Fitting a nanobody to brain fatty acid-binding protein

A binder at this site on brain fatty acid-binding protein has to handle two kinds of chemistry at once. Nonpolar side chains on a helix and a nearby loop lie beside polar backbone groups and a patch of charged residues. Covering nonpolar surface generally pays, but any polar group stripped of water along the way needs a new partner.

The target sequence was: MVDAFCATWKLTDSQNFDEYMKALGVGFATRQVGNVTKPTVIISQEGGKVVIRTQCTFKNTEINFQLGEEFEETSIDDRNCKSVVRLDGDKLIHVQKWDGKETNCTREIKDGKMVVTLTFGDIVAVRCYEKA

The starting nanobody was: EVQLLESGGGEVQPGGSLRLSCAASGFTFSTAIMSWYRQAPGKQREWVSHILPDGITLYAESVKGRFTISRDNAKNTLYLQMSSLRAEDTAVYYCARLRSFDRGDYYVWGQGTLVTVKP

Co-folded model of the target and the binder:
Amino acid sequence: MVDAFCATWKLTDSQNFDEYMKALGVGFATRQVGNVTKPTVIISQEGGKVVIRTQCTFKNTEINFQLGEEFEETSIDDRNCKSVVRLDGDKLIHVQKWDGKETNCTREIKDGKMVVTLTFGDIVAVRCYEKA
Amino acid sequence: EVQLLESGGGEVQPGGSLRLSCAASGFTFSTAIMSWYRQAPGKQREWVSHILPDGITLYAESVKGRFTISRDNAKNTLYLQMSSLRAEDTAVYYCARLRSFDRGDYYVWGQGTLVTVKP
Repeated sequence: MVDAFCATWKLTDSQNFDEYMKALGVGFATRQVGNVTKPTVIISQEGGKVVIRTQCTFKNTEINFQLGEEFEETSIDDRNCKSVVRLDGDKLIHVQKWDGKETNCTREIKDGKMVVTLTFGDIVAVRCYEKA
Repeated sequence: EVQLLESGGGEVQPGGSLRLSCAASGFTFSTAIMSWYRQAPGKQREWVSHILPDGITLYAESVKGRFTISRDNAKNTLYLQMSSLRAEDTAVYYCARLRSFDRGDYYVWGQGTLVTVKP
């Protein structure tokens, strides 16, 4: 159920995120900022769509989508992606595709925390969020 | 138009101090990520420091403990306080605004101010 993800989430832990950003081609200066930034992520349901807002000191993003339906987004790191978000059991799986590449952002709830696993090729990053 | 104008460069002896200033216009300064870069003769431009809108500062290892970045949002001015200067700090110093979070570290650049540390 998407309801379990619907909350305001604040980043509290991050592992290997610099390597993930580097593999995506994010420049050094921007990675330095990304490594010290603790976003707030707001997930909600509005009019039959899922809405995910990411709030940072320097940039806010918002996507809205229907589960299982392809949509276009510009990622926070400025990739123009075709994306699908699916619910697979208790996991919310977000696949972004661009320029013949793909990355996976899998969200799951563990002990009341949202664990986000980011995968690109062999690179795996884990970012943990707690309810604000 | 975004404009960045550096000043405060000059000649200094080893161990000396200088304060660089950058006057900014054409954008909302208080919400911008501001940076200093430098370029020594014959070398690539290298990152020196960032300051984020919330006041977080980041420094290159080579300048940590010697340089302090700061901002005055009321004056739309970025500063770099340099102390314990060494010959290897000789470079043109550039004020830069990091454009929004993106892939290529795209900046709007100032014209630069020369710092010379005499041997």

Residues are numbered sequentially along each chain, without an antibody numbering scheme. All structures and outcomes here were computed, not measured, and real binding may differ. Each trial altered the best design so far, called the working design, and was compared with it.

The first trial changed L to K at position 58, in the binder's CDR2, where leucine rested against Q32 and V36 of the target helix. In two words, the prediction was much worse. No reliable bound arrangement emerged, and leucine stayed. Lysine probably brought a charge to a spot better served by a branched hydrocarbon.

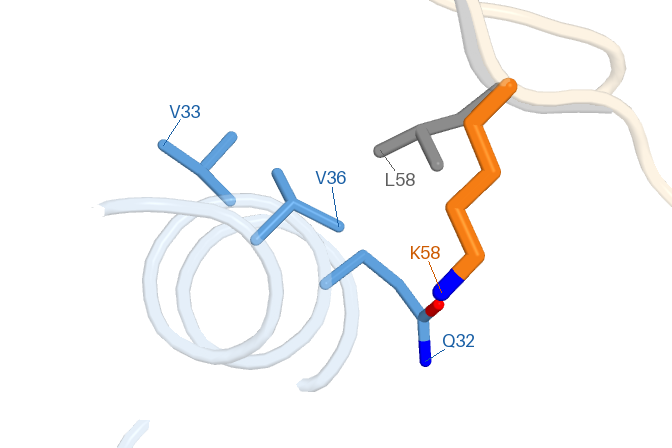
L to K at position 58, with the old side chain in gray, the new one in orange, and target Q32, V33 and V36 in blue. Here and below, any dashes link polar atoms that lie close in one sampled model; the text counts only contacts that most of the models share.

Next came D to Y at position 105, in CDR3. The aspartate lay against target G27 and A29 and made hydrogen bonds to the backbone of F28, A29 and T30, as well as to the T30 side chain. The computation gave far weaker binding, and the mutation was dropped. The variant could not be placed with confidence. A carboxylate can accept hydrogen bonds from several backbone amides at the start of a helix, which a bulky tyrosine presumably could not imitate.

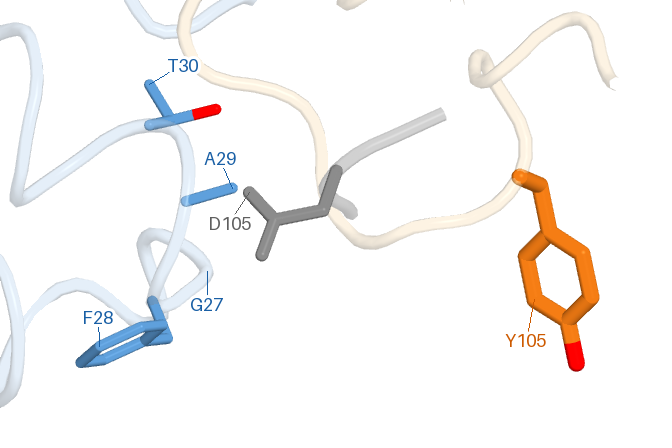
D to Y at position 105, beside target G27, F28, A29 and T30.

The third trial changed L to Y at position 98, a CDR3 residue that only grazed target T30 and V33. Assessed against the target, this variant showed a large loss in predicted affinity. It had no dependable pose, and leucine was retained. Light contact need not mean spare room, and the larger ring may have crowded the helix or the binder's own loop.

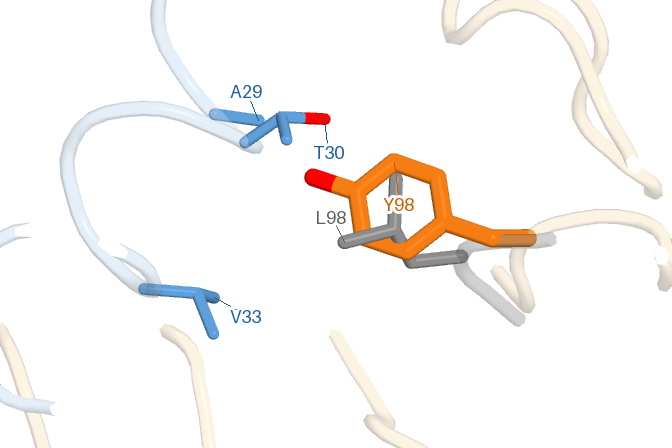
L to Y at position 98, near target A29, T30 and V33.

Further along CDR3, S to V at position 100 replaced a serine that just brushed target K59. The modeled effect on binding was favorable, and the variant became the working design. Valine packed against target T30, V33 and F58, suggesting that a small nonpolar branch suited the space between helix and loop. Its neighbors adjusted too. Binder H50 gave up its packing and backbone hydrogen bond at target A29 for contact with Q32, binder L98 reached target A29, and binder F101 left target G34.

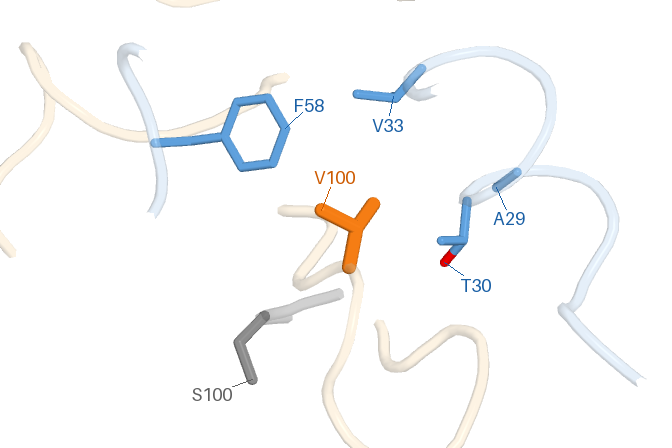
S to V at position 100, with target A29, T30, V33 and F58.

The following trial changed F to L at position 101. This CDR3 phenylalanine contacted target T30, F58 and I76, while its backbone formed a hydrogen bond with K59. As modeled, the mutation appeared to impair binding severely, and it was not kept. No trustworthy pose was available to explain why. Leucine's forked shape may have fitted poorly where a flat ring had lain, although one substitution could not show that the ring itself was needed.

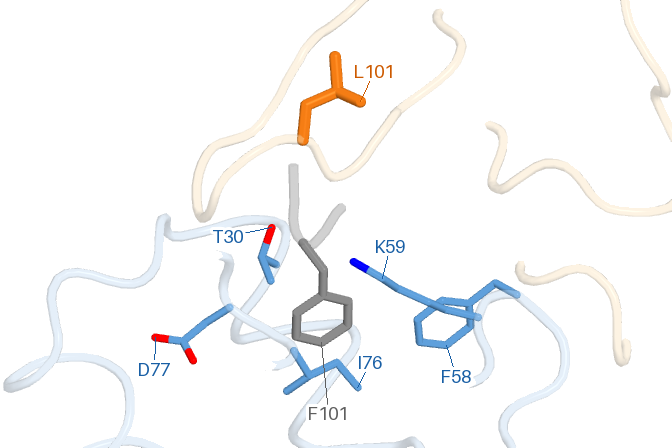
F to L at position 101, with target T30, F58, K59, I76 and D77.

Y to H at position 107 altered a CDR3 residue in marginal contact with target A29. In a word, the prediction was neutral, so the working design stood. Histidine made equally faint contact with A29, and trading one polar ring for another seemingly mattered little. Elsewhere, binder R103 gained hydrogen bonds to the backbone of target L24 and G27 and packed against R79, without evident benefit.

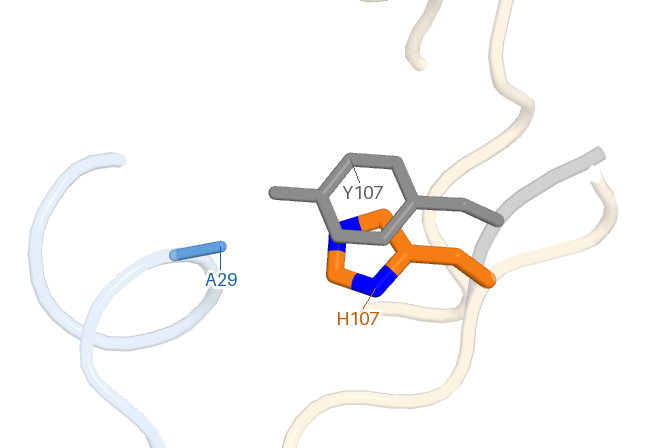
Y to H at position 107, next to target A29.

The seventh trial changed D to S at position 105, replacing the aspartate that hydrogen-bonded to target F28, A29 and T30. Computed binding was much weaker, with no convincing pose, and aspartate stayed. Since a small side chain had now fared as poorly as a large one, bulk alone was an unlikely explanation. Both lacked the charged carboxylate, whose two oxygens could engage several donors together.

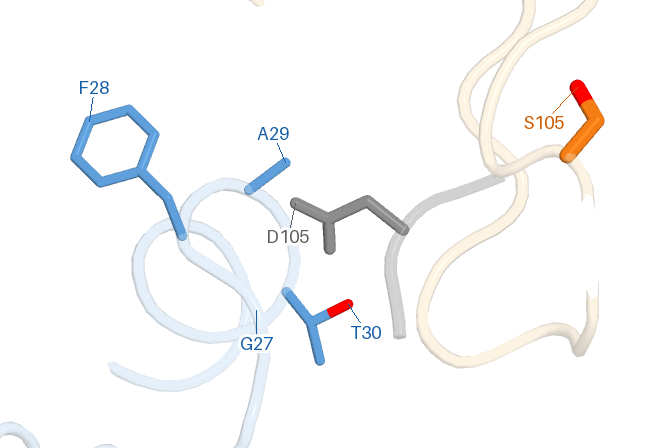
D to S at position 105, beside target G27, F28, A29 and T30.

In the binder's CDR1, I to F at position 33 replaced an isoleucine nestled against target V33 and F58. The variant suffered a steep drop in predicted affinity and was set aside. Its position on the target was uncertain. Both side chains are hydrophobic, so the likely problem was shape, with a rigid ring too large for the space that isoleucine filled.

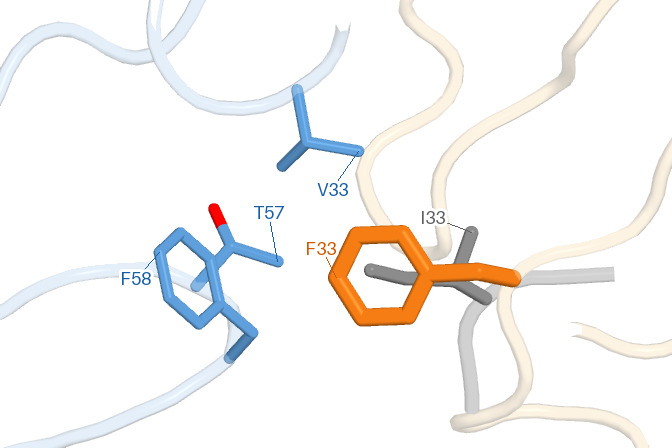
I to F at binder position 33, with target V33, T57 and F58.

Then came Y to F at position 107, where tyrosine still only skimmed target A29. The effect was predicted to favor binding, and the mutation joined V100 in the working design. Phenylalanine packed against A29, whose methyl group plausibly suited a nonpolar ring better than tyrosine or histidine. Binder P53 also gained contact with target F58, while framework W47 lost contact with target F28. Binder R103 gained a hydrogen bond to the target's L24 backbone but came close to the similarly charged R79.

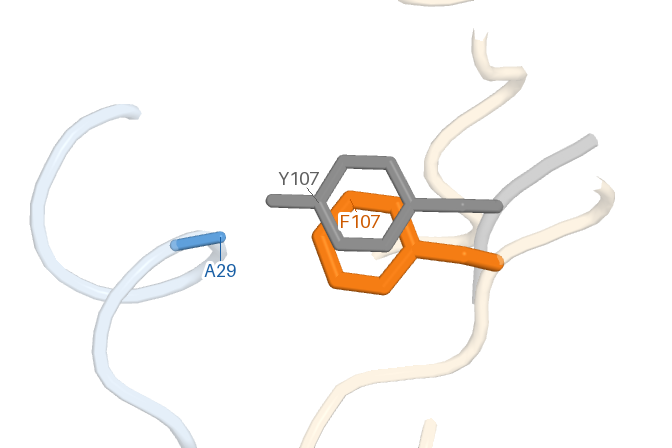
Y to F at position 107, next to target A29.

F to G at position 101 removed a side chain that by now lay against target F58, K59 and I76. In the model, this appeared to leave binding about the same, and the working design was unchanged. Glycine made only glancing contact with target D77 and D78. The ring thus seemed dispensable, despite the leucine result on an earlier working design. Perhaps glycine's backbone freedom offset the lost packing, but the contacts did not settle this.

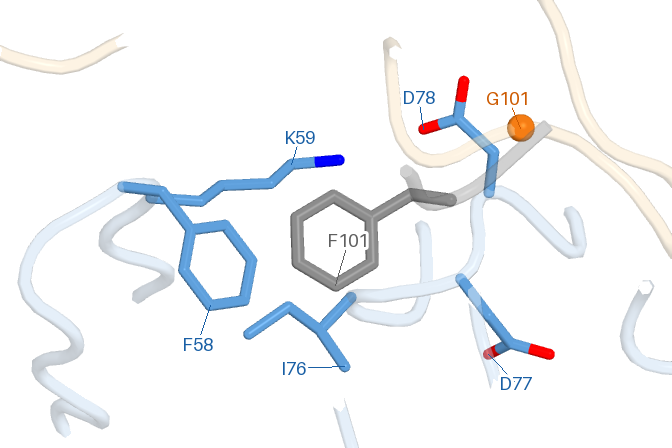
F to G at position 101, with target F58, K59, I76, D77 and D78.

The next trial changed P to R at position 53, where the CDR2 proline sat against target T57 and F58. Put briefly, the predicted result was far worse. No credible pose was found, and proline remained. A long, charged side chain may have been hard to accommodate beside F58, and losing proline's rigidity may also have loosened the loop.

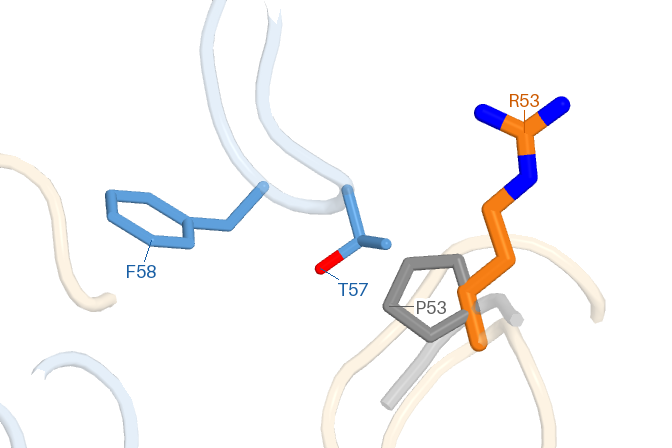
P to R at position 53, near target T57 and F58.

One residue along, D to Y at position 54 replaced an aspartate that leaned on target T57. The calculation indicated weaker binding, so the mutation was discarded. Tyrosine still touched T57, but binder P53 no longer packed against target F58. The larger residue may have kept its own contact at the expense of its neighbor's.

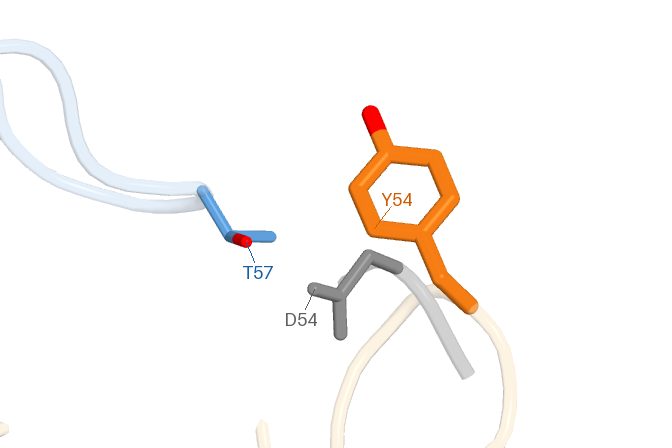
D to Y at position 54, beside target T57.

Two mutations were then combined, T to D at position 31 in CDR1 and D to N at position 54 in CDR2. The threonine had slight contact with target F58, and the aspartate rested on T57. Against the target, the pair lost predicted affinity, and neither was kept. Binder D31 had no consistent contact, and N54 scarcely reached T57. A looser fit to this target loop was a plausible cause, though neither mutation could be blamed alone.

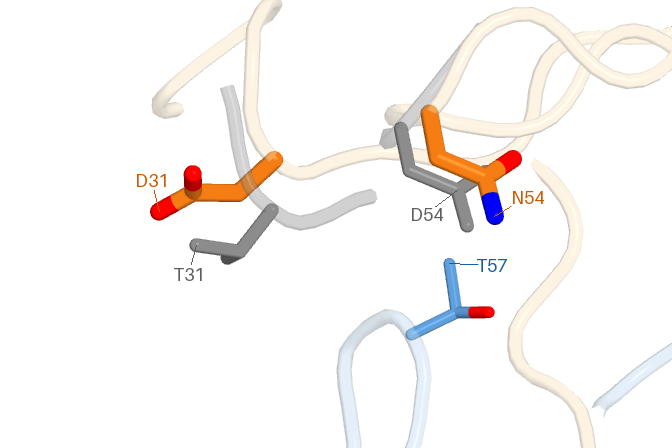
T to D at position 31 and D to N at position 54, with target T57.

Back in CDR3, D to R at position 102 reversed a negative charge that sat close to the target's negative D78. The expected effect on binding was neutral, and the working design stayed as it was. Arginine only brushed target D77 and D78, forming no salt bridge. Binder R103 lost both its hydrogen bond to the target's L24 backbone and its proximity to R79, so gains and losses may have canceled.

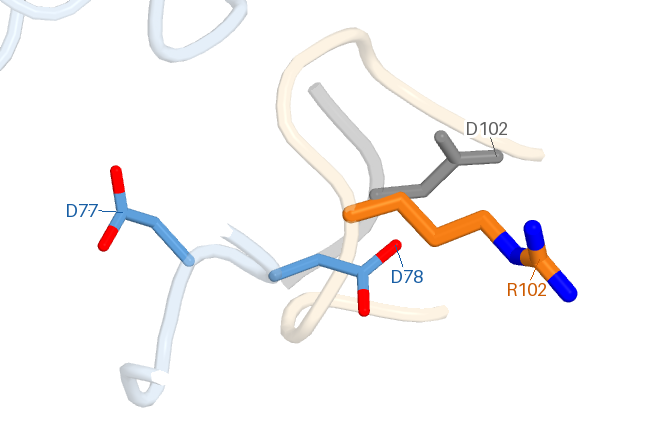
D to R at position 102, near target D77 and D78.

Another trial paired D to T at position 54 with F to H at position 101. The aspartate contacted target T57, and the phenylalanine contacted F58, K59 and I76. Modeled together, the mutations appeared to impair binding and were dropped. Threonine preserved the T57 contact, histidine merely grazed target D78, and binder R103 gained a backbone hydrogen bond with target G27. Histidine may have offered neither phenylalanine's packing nor glycine's freedom, but its effect could not be separated from threonine's.

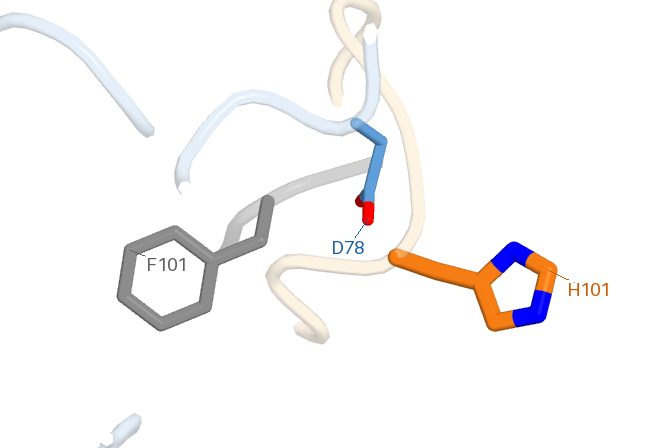
F to H at position 101, near target D78.

G to N at position 104 added a side chain where CDR3 lightly touched target G25 and G27. The word for this prediction was neutral, and glycine was retained. Asparagine found no lasting partner on the target, so it probably faced the solvent, where it would cost and contribute little.

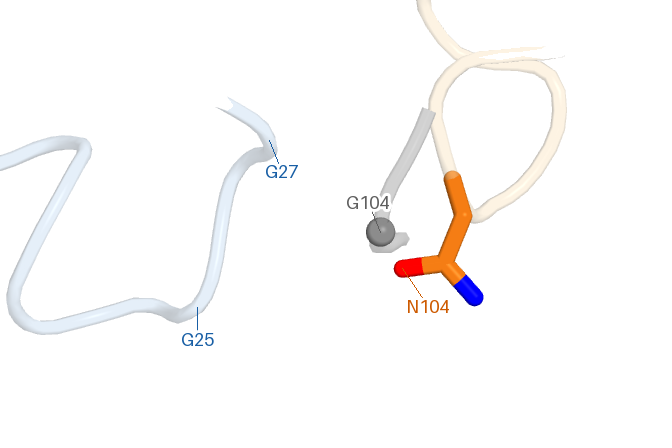
G to N at position 104, with target G25 and G27.

Beside it, R to Y at position 103 replaced an arginine that hydrogen-bonded to the target's L24 backbone and packed against R79 despite their like charges. Computed binding was essentially unaltered, and arginine stayed. Tyrosine made only faint contacts with target L24, G25, D77 and D78. Relief from repulsion may have balanced the lost hydrogen bond and packing.

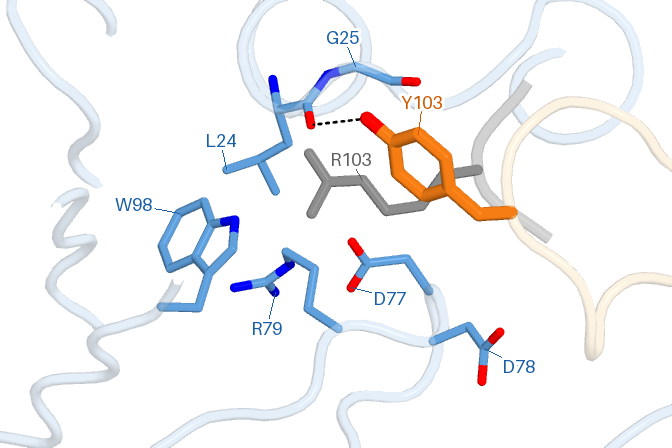
R to Y at position 103, with target L24, G25, D77, D78, R79 and W98.

F to G at position 101 was then combined with D to R at position 102. The phenylalanine lay against target F58, K59 and I76, and the aspartate sat near D78. This variant showed a gain in predicted affinity and became the working design. Glycine just touched target K59, I76 and D78, and arginine just touched D77 and D78, so the contacts did not explain the gain. Each mutation had been neutral alone on the same background. Possibly a more flexible loop let the charge reversal benefit from the nearby acidic patch.

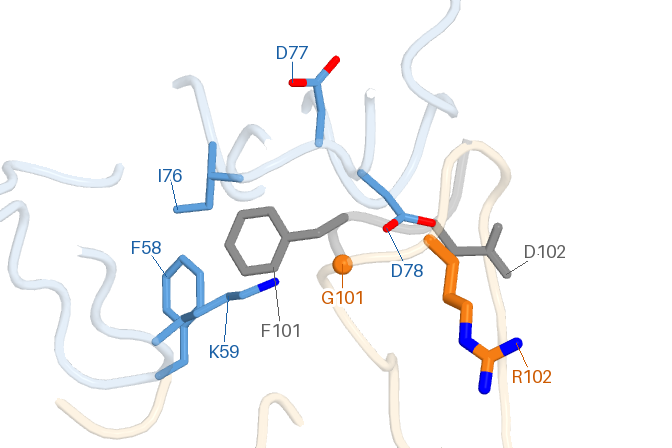
F to G at position 101 and D to R at position 102, with target F58, K59, I76, D77 and D78.

The best design overall therefore carried S to V at position 100, F to G at position 101, D to R at position 102 and Y to F at position 107. It was predicted to be far better than the starting nanobody, and its interface was modeled with confidence.

Its sequence was: EVQLLESGGGEVQPGGSLRLSCAASGFTFSTAIMSWYRQAPGKQREWVSHILPDGITLYAESVKGRFTISRDNAKNTLYLQMSSLRAEDTAVYYCARLRVGRRGDYFVWGQGTLVTVKP

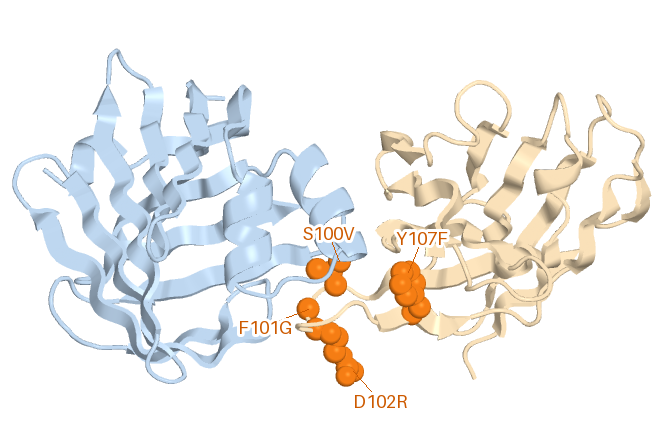
The whole final complex, with the target in pale blue, the binder in pale orange, and side chains that differ from the start as orange spheres.

For this target, the predictions favored a polar anchor with closely fitted nonpolar packing beside it. The anchor was binder D105, hydrogen-bonded to target F28, A29 and T30, and neither serine nor tyrosine could replace it. Binder I33, P53 and V100 supplied compact hydrophobic side chains around target F58, L58 covered target Q32 and V36, and L98 and F107 met target A29. Position 107 did best with a nonpolar ring. Aspartate remained the preference at position 54, beside target T57, although only the tyrosine replacement was tested alone.

Near target D77 and D78, the predictions favored binder G101 and R102 as a pair, while positions 103 and 104 each tolerated the one substitution tried. They argued against aromatic bulk at binder positions 33, 54 and 98, long positive side chains at 53 and 58, leucine at 101, and giving up the carboxylate at 105.